The target is a DUF488 domain-containing protein.

Target sequence: MSKQKLKVKLIRAYETIPRDNGHYRVLVDRLWPRGVKKEDLDVDVWMKEVSPSTELRKWFDHDPERWDEFRTRYFKELDEVRVQVLEMLESAGKRTILLIYGAKDDEHNQAVALKEWIENHLSK

The binder is a nanobody (VHH) of 118 residues, numbered sequentially rather than by an antibody scheme.

Starting sequence: EVQLVESGGGLVQPGGSLTLSCAASGFTFSSYLMAWYRQAPGKKRELVAGVLAKGIIFYMDSVKGRFTISRDNAKNSVYLQMNSLRAEDTAVYYCAAIASFFRGPDYWGQGTLVTVSS

A model of the two together, with the target as the first chain:
């Protein structure tokens, strides 16, 4: 992104998500959040390609002690879809990227790692 | 009819430089991601670099820092400046036009050969 400051925020799918034309809403779970109606979660794109592989997710098993290695392995998976993420960023334009996730742990989930990757590793 | 015409390939010494050009016609150039791919003998065609419709640029790790891609929408052209060339850069280089990266390239050029002699 040339001169525009990239802004990425996180929100859980089960929270009230504001309708804001300044947001580009991206669901980053492999599956649609259970019990959430489509009209209650109006996403601009459902980007399953950025979800961790089943193998990585099972290995991680939400274990905070495995967080650093999860991030490293997940970043390698994300590198394989880098261009698709760049296309998404271009579609968002000046809007804030709002990453929507279902996990209960708001510190150790794929959306947190994806935000870090977009902000610090994508252009490198 | 869509045409992508590459030029600028040739024989170059290791450490040398070369500029590839791709002239496009027959489609709305400014709406497409433009990319360079290459195919070395006995290998699969691989992505090298690209520039998205609105100017976001990406490079594969093997060429980052040595190659520079640019586009000129007024001339319907995309360029690849290749510096610090190595023997492993020897390949046929292809220009590609891509409406959506999820679906892959829609149009290909005929290719231009780059040979980096040892």
């Amino acid at each position: 992104m040339s001169k525009q400051k990239l802004k990425v925020k996180l929100i859980r799918a089960y929270e009230t998500i504001p309708r804001d034309n300044g947001h580009y809403r991206v669901l980053v779970d492999r599956l649609w959040p259970r019990g959430v109606k489509k009209e209650d979660l109006d996403v601009d794109v459902w980007m399953k390609e950025v979800s961790p592989s089943t193998e990585l997710r099972k290995w991680f098993d939400h274990d905070p002690e495995r967080w650093d290695e999860f991030r490293t392995r997940y970043f390698k998976e994300l590198d394989e879809v880098r261009v698709q993420v760049l296309e998404m960023l271009e579609s968002a334009g000046k809007r804030t990227i709002l990453l929507i996730y279902g996990a209960k742990d708001d510190e150790h989930n794929q959306a947190v790692a994806l935000k870090e990757w977009i902000e610090n590793h994508l252009s490198k | 009819e869509v045409q992508l015409v590459e030029s600028g390939g040739g024989l170059v010494q290791p450490g040398g430089s070369l500029t590839l050009s791709c002239a496009a016609s027959g489609f709305t150039f400014s709406s497409y991601l433009m990319a360079w791919y290459r195919q070395a003998p006995g290998k699969k065609r691989e992505l090298v670099a690209g520039v998205l419709a609105k100017g976001i640029i990406f490079y594969m790790d093997s060429v980052k820092g040595r190659f520079t891609i640019s586009r000129d929408n007024a001339k319907n052209s995309v360029y690849l400046q290749m510096n610090s060339l190595r023997a492993e850069d020897t390949a046929v280089y292809y220009c590609a036009a891509i409406a959506s990266f999820f679906r892959g390239p829609d149009y290909w050029g005929q290719g231009t050969l780059v040979t980096v002699s040892s």

The site centres on a helical stretch of the target, where hydrophobic Val83 and Leu86 lie among Arg82, Gln84, Glu87 and Glu90. Helical Glu49 and the loop residues Met47, Ser123 and Lys124 complete it. All structures here are modelled, and every effect on binding is predicted from them rather than measured. Each variant is built on and compared with the baseline, the best design so far.

## Variant 1

In the binder's CDR3, Phe101 rests against target Val83, Gln84 and Glu87, with a backbone hydrogen bond to Glu87. What does p.Phe101Tyr do?

Prediction: Affinity is expected to fall sharply, and no reliable pose emerges. The added hydroxyl may be costly to bury.

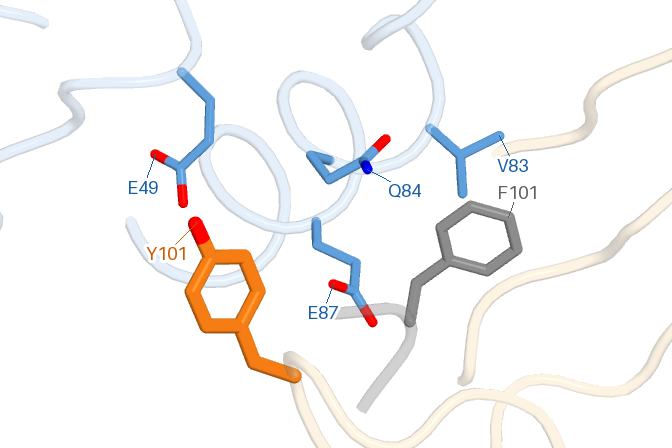
Replacement p.Phe101Tyr overlaid on the baseline pose (old side chain gray, new orange), with target Val83, Gln84 and Glu87 in blue. Dashes in these pictures mark polar contacts in a single prediction; only those that persist from model to model count as bonds in the text.

## Variant 2

Leu52 in CDR2 lies against target Leu86, Glu87 and Glu90. How does p.Leu52Tyr fare?

Prediction: The variant is far inferior by the score, and its placement is uncertain. Either the ring's bulk or its polar tip could be responsible.

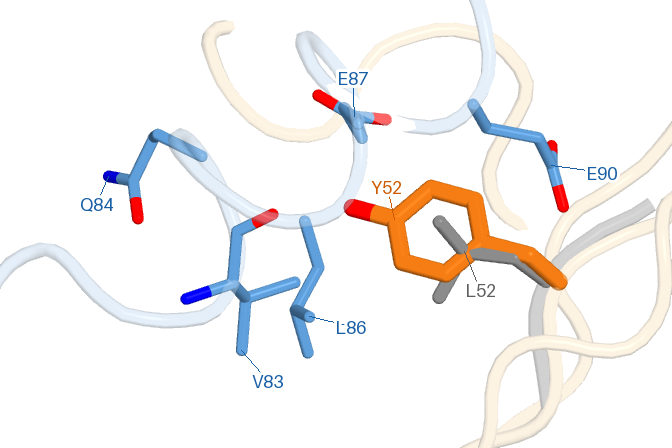
Replacement p.Leu52Tyr overlaid near target Leu86, Glu87 and Glu90.

## Variant 3

Lys54 in CDR2 contacts target Glu90 and makes a backbone hydrogen bond to it, while Phe102 in CDR3 meets target Glu49 and Gln84. What follows from p.Lys54Asn with p.Phe102Leu?

Prediction: The variant is predicted to bind more weakly, with no dependable pose. Losing either a positive charge near glutamate or an aromatic surface might explain this.

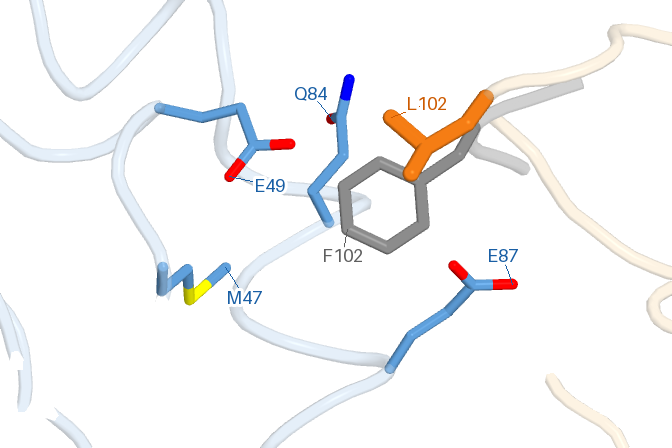
Replacement p.Phe102Leu overlaid near target Glu49 and Gln84.

## Variant 4

Gly55 in CDR2 only grazes target Glu90, and binder Phe102 contacts target Glu49 and Gln84. What about p.Gly55Ile with p.Phe102Tyr?

Prediction: Predicted affinity falls steeply, and the complex is unresolved. Isoleucine may strain a turn suited to glycine, but its effect cannot be separated from the tyrosine's.

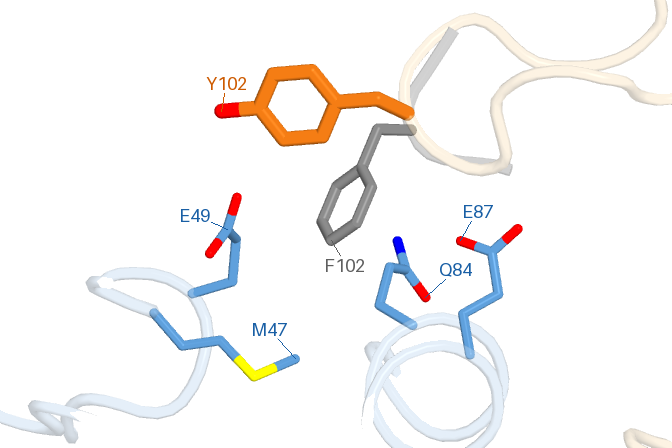
Replacement p.Phe102Tyr overlaid near target Glu49 and Gln84.

## Variant 5

In CDR2, Lys54 meets target Glu90, and Phe58 covers target Val83 and Leu86. How do p.Lys54Arg and p.Phe58Ile perform together?

Prediction: This design is predicted to bind much more weakly and cannot be placed reliably. Arginine keeps the charge, so its different shape or the loss of the ring at 58 may be the cause.

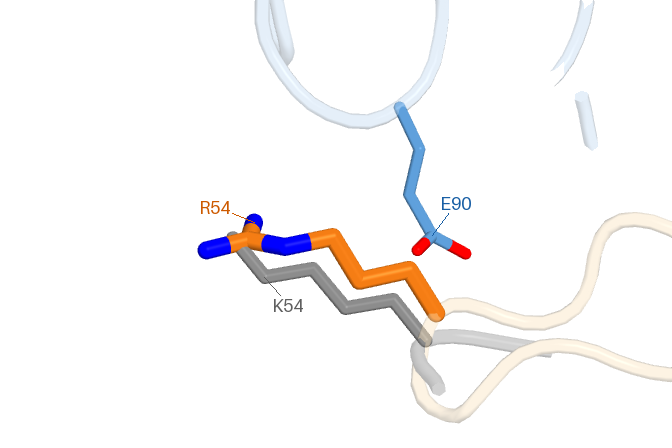
Replacement p.Lys54Arg overlaid near target Glu90.

## Variant 6

Ile56 in CDR2 touches target Met1, Leu86 and Glu90, sharing the last with binder Lys54. What comes of p.Lys54Asn plus p.Ile56Leu?

Prediction: By the score, the pair is far inferior. No trustworthy contacts emerge, though lost charge or altered side-chain branching could disturb the fit.

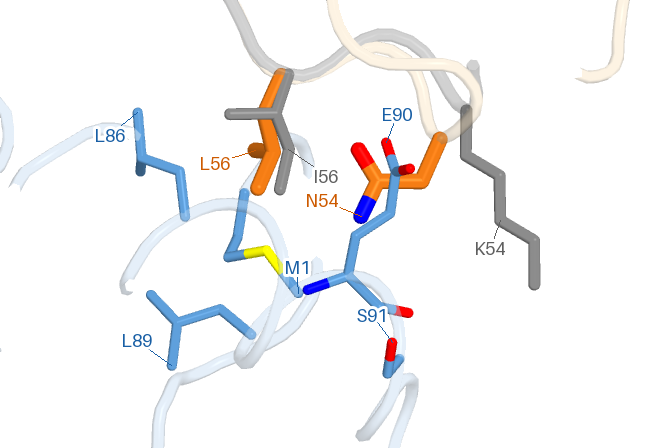
Replacements p.Ile56Leu and p.Lys54Asn overlaid near target Met1, Leu86 and Glu90.

## Variant 7

Binder Phe102 leans on target Glu49 and Gln84. What does p.Phe102Ser do alone?

Prediction: There is a large fall in predicted affinity, with no settled pose. Although these target residues are polar, serine is probably too small to replace the ring's contact surface.

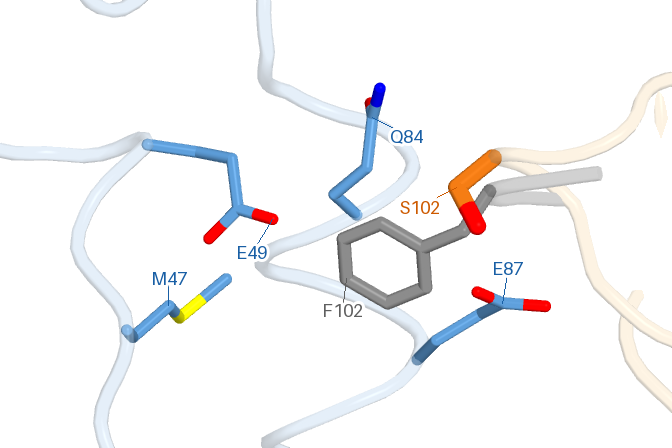
Replacement p.Phe102Ser overlaid near target Glu49 and Gln84.

## Variant 8

Tyr59 in CDR2 makes a backbone hydrogen bond to target Arg82, and binder Phe102 adjoins target Glu49 and Gln84. How does p.Tyr59Arg with p.Phe102Arg compare?

Prediction: The variant is predicted to bind far more weakly, and its orientation is unclear. Repulsion from target Arg82 or the loss of either ring could contribute.

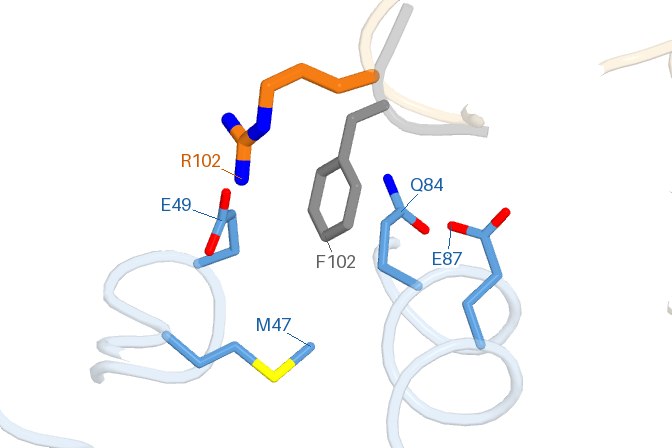
Replacement p.Phe102Arg overlaid near target Glu49 and Gln84.

## Variant 9

Binder Leu52 contacts target Leu86, Glu87 and Glu90. What is the effect of p.Leu52Phe?

Prediction: Predicted affinity rises sharply, and this variant becomes the baseline. Phe52 meets the same residues, while binder Phe101 stops resting against target Glu87. The larger ring probably covers the helix more fully, which suggests that tyrosine's problem here is its hydroxyl.

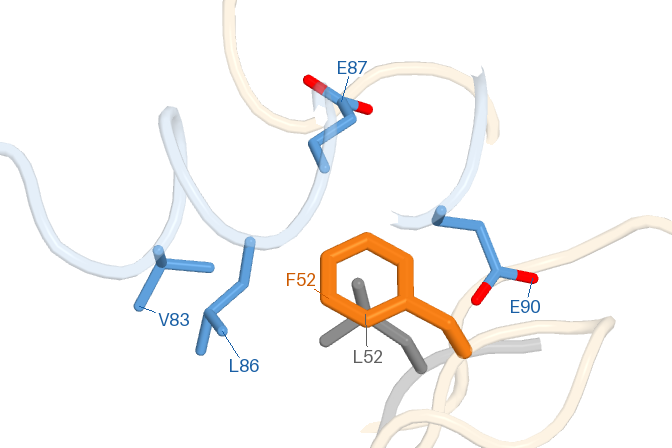
Replacement p.Leu52Phe with target Val83, Leu86, Glu87 and Glu90.

## Variant 10

Ala53 in CDR2 makes a backbone hydrogen bond to target Glu90. What does p.Ala53Arg do?

Prediction: It is inferior by the score. Arg53 keeps the bond and adds a salt bridge to Glu90. Binder Ser100 gains a hydrogen bond to target Glu87, and binder Phe102 reaches target Met47. However, binder Ile56 loses target Leu86 and Leu89, which may outweigh those gains.

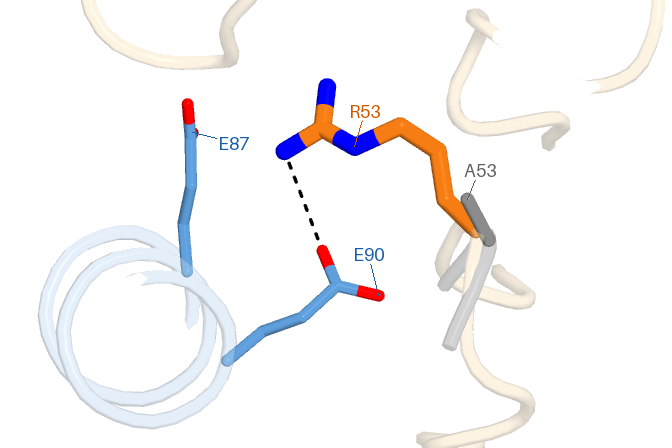
Replacement p.Ala53Arg with target Glu87 and Glu90.

## Variant 11

Binder Phe58 sits over target Val83 and Leu86. How does p.Phe58Tyr fare?

Prediction: The variant is predicted to bind much more weakly. Tyr58 keeps both contacts and adds target Arg82, so the contacts do not explain the drop.

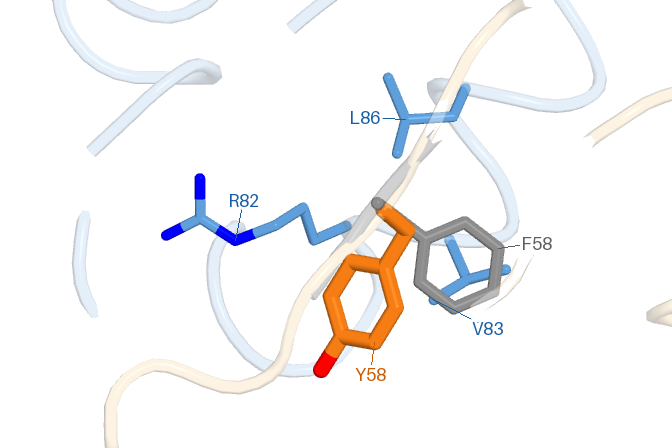
Replacement p.Phe58Tyr with target Arg82, Val83 and Leu86.

## Variant 12

Leu33 in CDR1 has no consistent contact with the target. What follows from p.Leu33Ile?

Prediction: Predicted affinity is about unchanged, and the baseline stays. Ile33 just brushes target Glu87. Binder Gly55 and Ser100 gain hydrogen bonds to target Glu90 and Glu87, respectively, and binder Phe102 meets target Met47, but binder Ile56 loses target Leu86. These shifts may cancel.

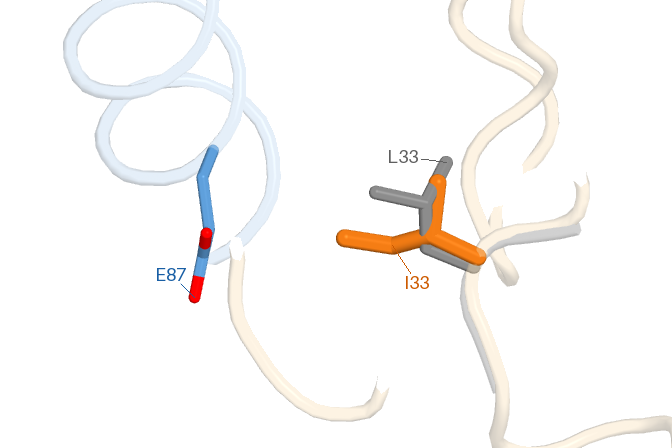
Replacement p.Leu33Ile with target Glu87.

## Variant 13

Binder Lys54 lies against target Glu90 and makes a backbone hydrogen bond to it. What does p.Lys54Asn do alone?

Prediction: Computed affinity falls steeply, and no credible pose remains. Short, neutral asparagine probably cannot match lysine's reach and attraction to glutamate.

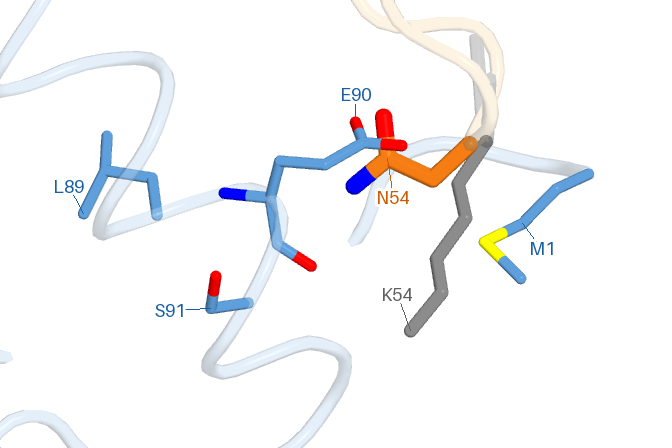
Replacement p.Lys54Asn overlaid near target Leu89, Glu90 and Ser91.

## Variant 14

Binder Ile56 now touches target Leu86, Leu89 and Glu90, while binder Phe58 covers target Val83 and Leu86. What about p.Ile56Leu with p.Phe58Asn?

Prediction: The combination is far inferior by the score, with uncertain geometry. Both replacements alter the cover over target Leu86, and either might disrupt it.

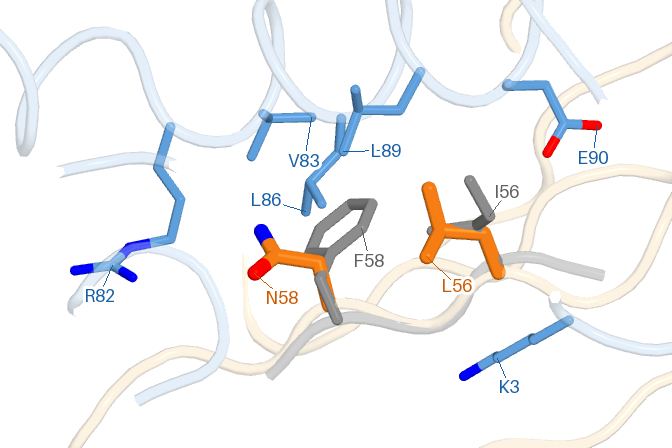
Replacements p.Ile56Leu and p.Phe58Asn overlaid near target Val83, Leu86, Leu89 and Glu90.

## Variant 15

Binder Phe52 contacts target Leu86, Glu87 and Glu90, while binder Phe102 now only skims target Glu49 and Glu87. How do p.Phe52Ile and p.Phe102Met perform?

Prediction: The design is predicted to bind far more weakly and has no well-defined pose. Losing aromatic surface is a plausible cause, though neither replacement is tested alone.

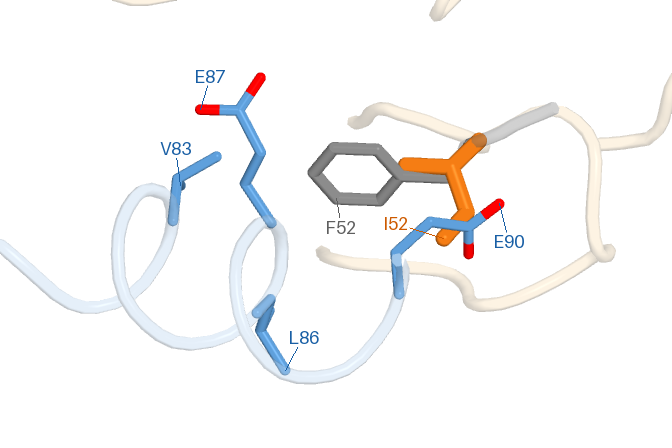
Replacement p.Phe52Ile overlaid near target Leu86, Glu87 and Glu90.

## Variant 16

Binder Ala53 has a backbone hydrogen bond to target Glu90, and binder Phe58 meets target Val83 and Leu86. What happens with p.Ala53Arg plus p.Phe58Tyr?

Prediction: The variant is predicted to bind more tightly, and both replacements enter the baseline. Arg53 adds its salt bridge to target Glu90, and Tyr58 reaches target Arg82. Binder Ser100 and Phe102 gain target Glu87 and Met47, respectively, and framework Leu47 meets target Val83. Binder Ile56 loses target Leu89 but keeps Leu86. Since each replacement alone is inferior, the pair may seat the binder differently, preserving hydrophobic contact alongside the salt bridge.

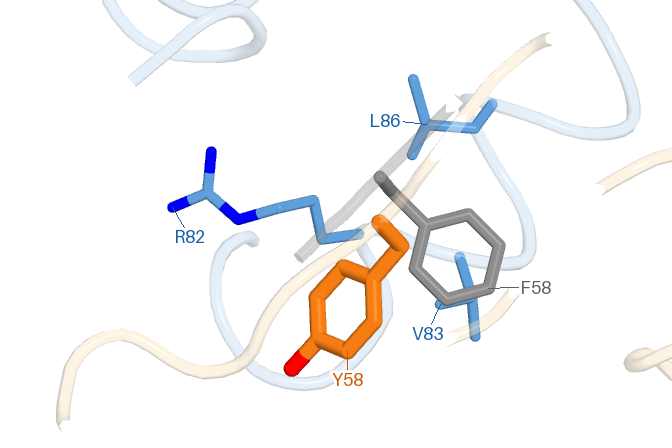
Replacement p.Phe58Tyr with target Arg82, Val83 and Leu86.

## Variant 17

Binder Phe52 now spans target Val83, Leu86, Glu87 and Glu90. What does p.Phe52Lys do?

Prediction: Predicted affinity falls greatly, and the binder cannot be positioned with confidence. Despite the nearby glutamates, a positive charge seems a poor substitute for a ring over valine and leucine.

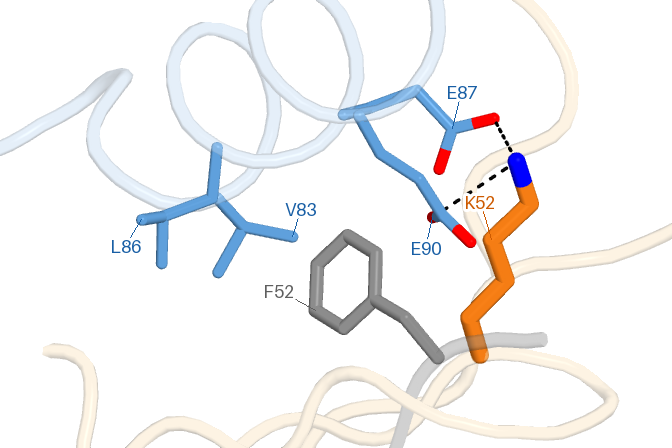
Replacement p.Phe52Lys overlaid near target Val83, Leu86, Glu87 and Glu90.

## What the target wants

The best design overall is variant 16, carrying p.Leu52Phe, p.Ala53Arg and p.Phe58Tyr. It is predicted to bind far more tightly than the start, and its interface is modelled with moderate confidence.

Final sequence: EVQLVESGGGLVQPGGSLTLSCAASGFTFSSYLMAWYRQAPGKKRELVAGVFRKGIIYYMDSVKGRFTISRDNAKNSVYLQMNSLRAEDTAVYYCAAIASFFRGPDYWGQGTLVTVSS

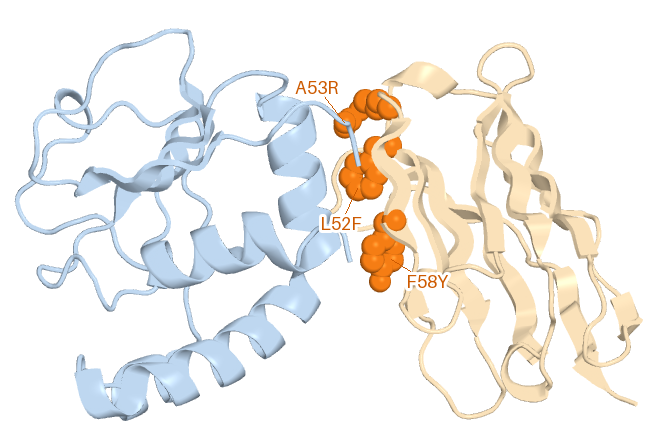
The final complex, with the target pale blue, the binder pale orange and side chains that differ from the start as orange spheres.

The predictions favor a CDR2 that covers target Val83 and Leu86 with hydrophobic surface and places positive side chains beside target Glu90. That means phenylalanine at binder position 52 and lysine at 54, with Arg53 and Tyr58 favored only together. Ile56 is worth keeping, although it is never replaced alone.

In CDR3, the predictions favor phenylalanine at 101 and 102, both against target Gln84, while binder Ser100 hydrogen-bonds to target Glu87. Framework Leu47 and Lys64 add contacts with target Val83 and the backbone of target Lys124.

They disfavor a ring hydroxyl at binder position 52 or 101, lysine at 52, asparagine at 54 and serine at 102. Extra contacts alone do not ensure higher predicted affinity, so nearby replacements are best judged both singly and together.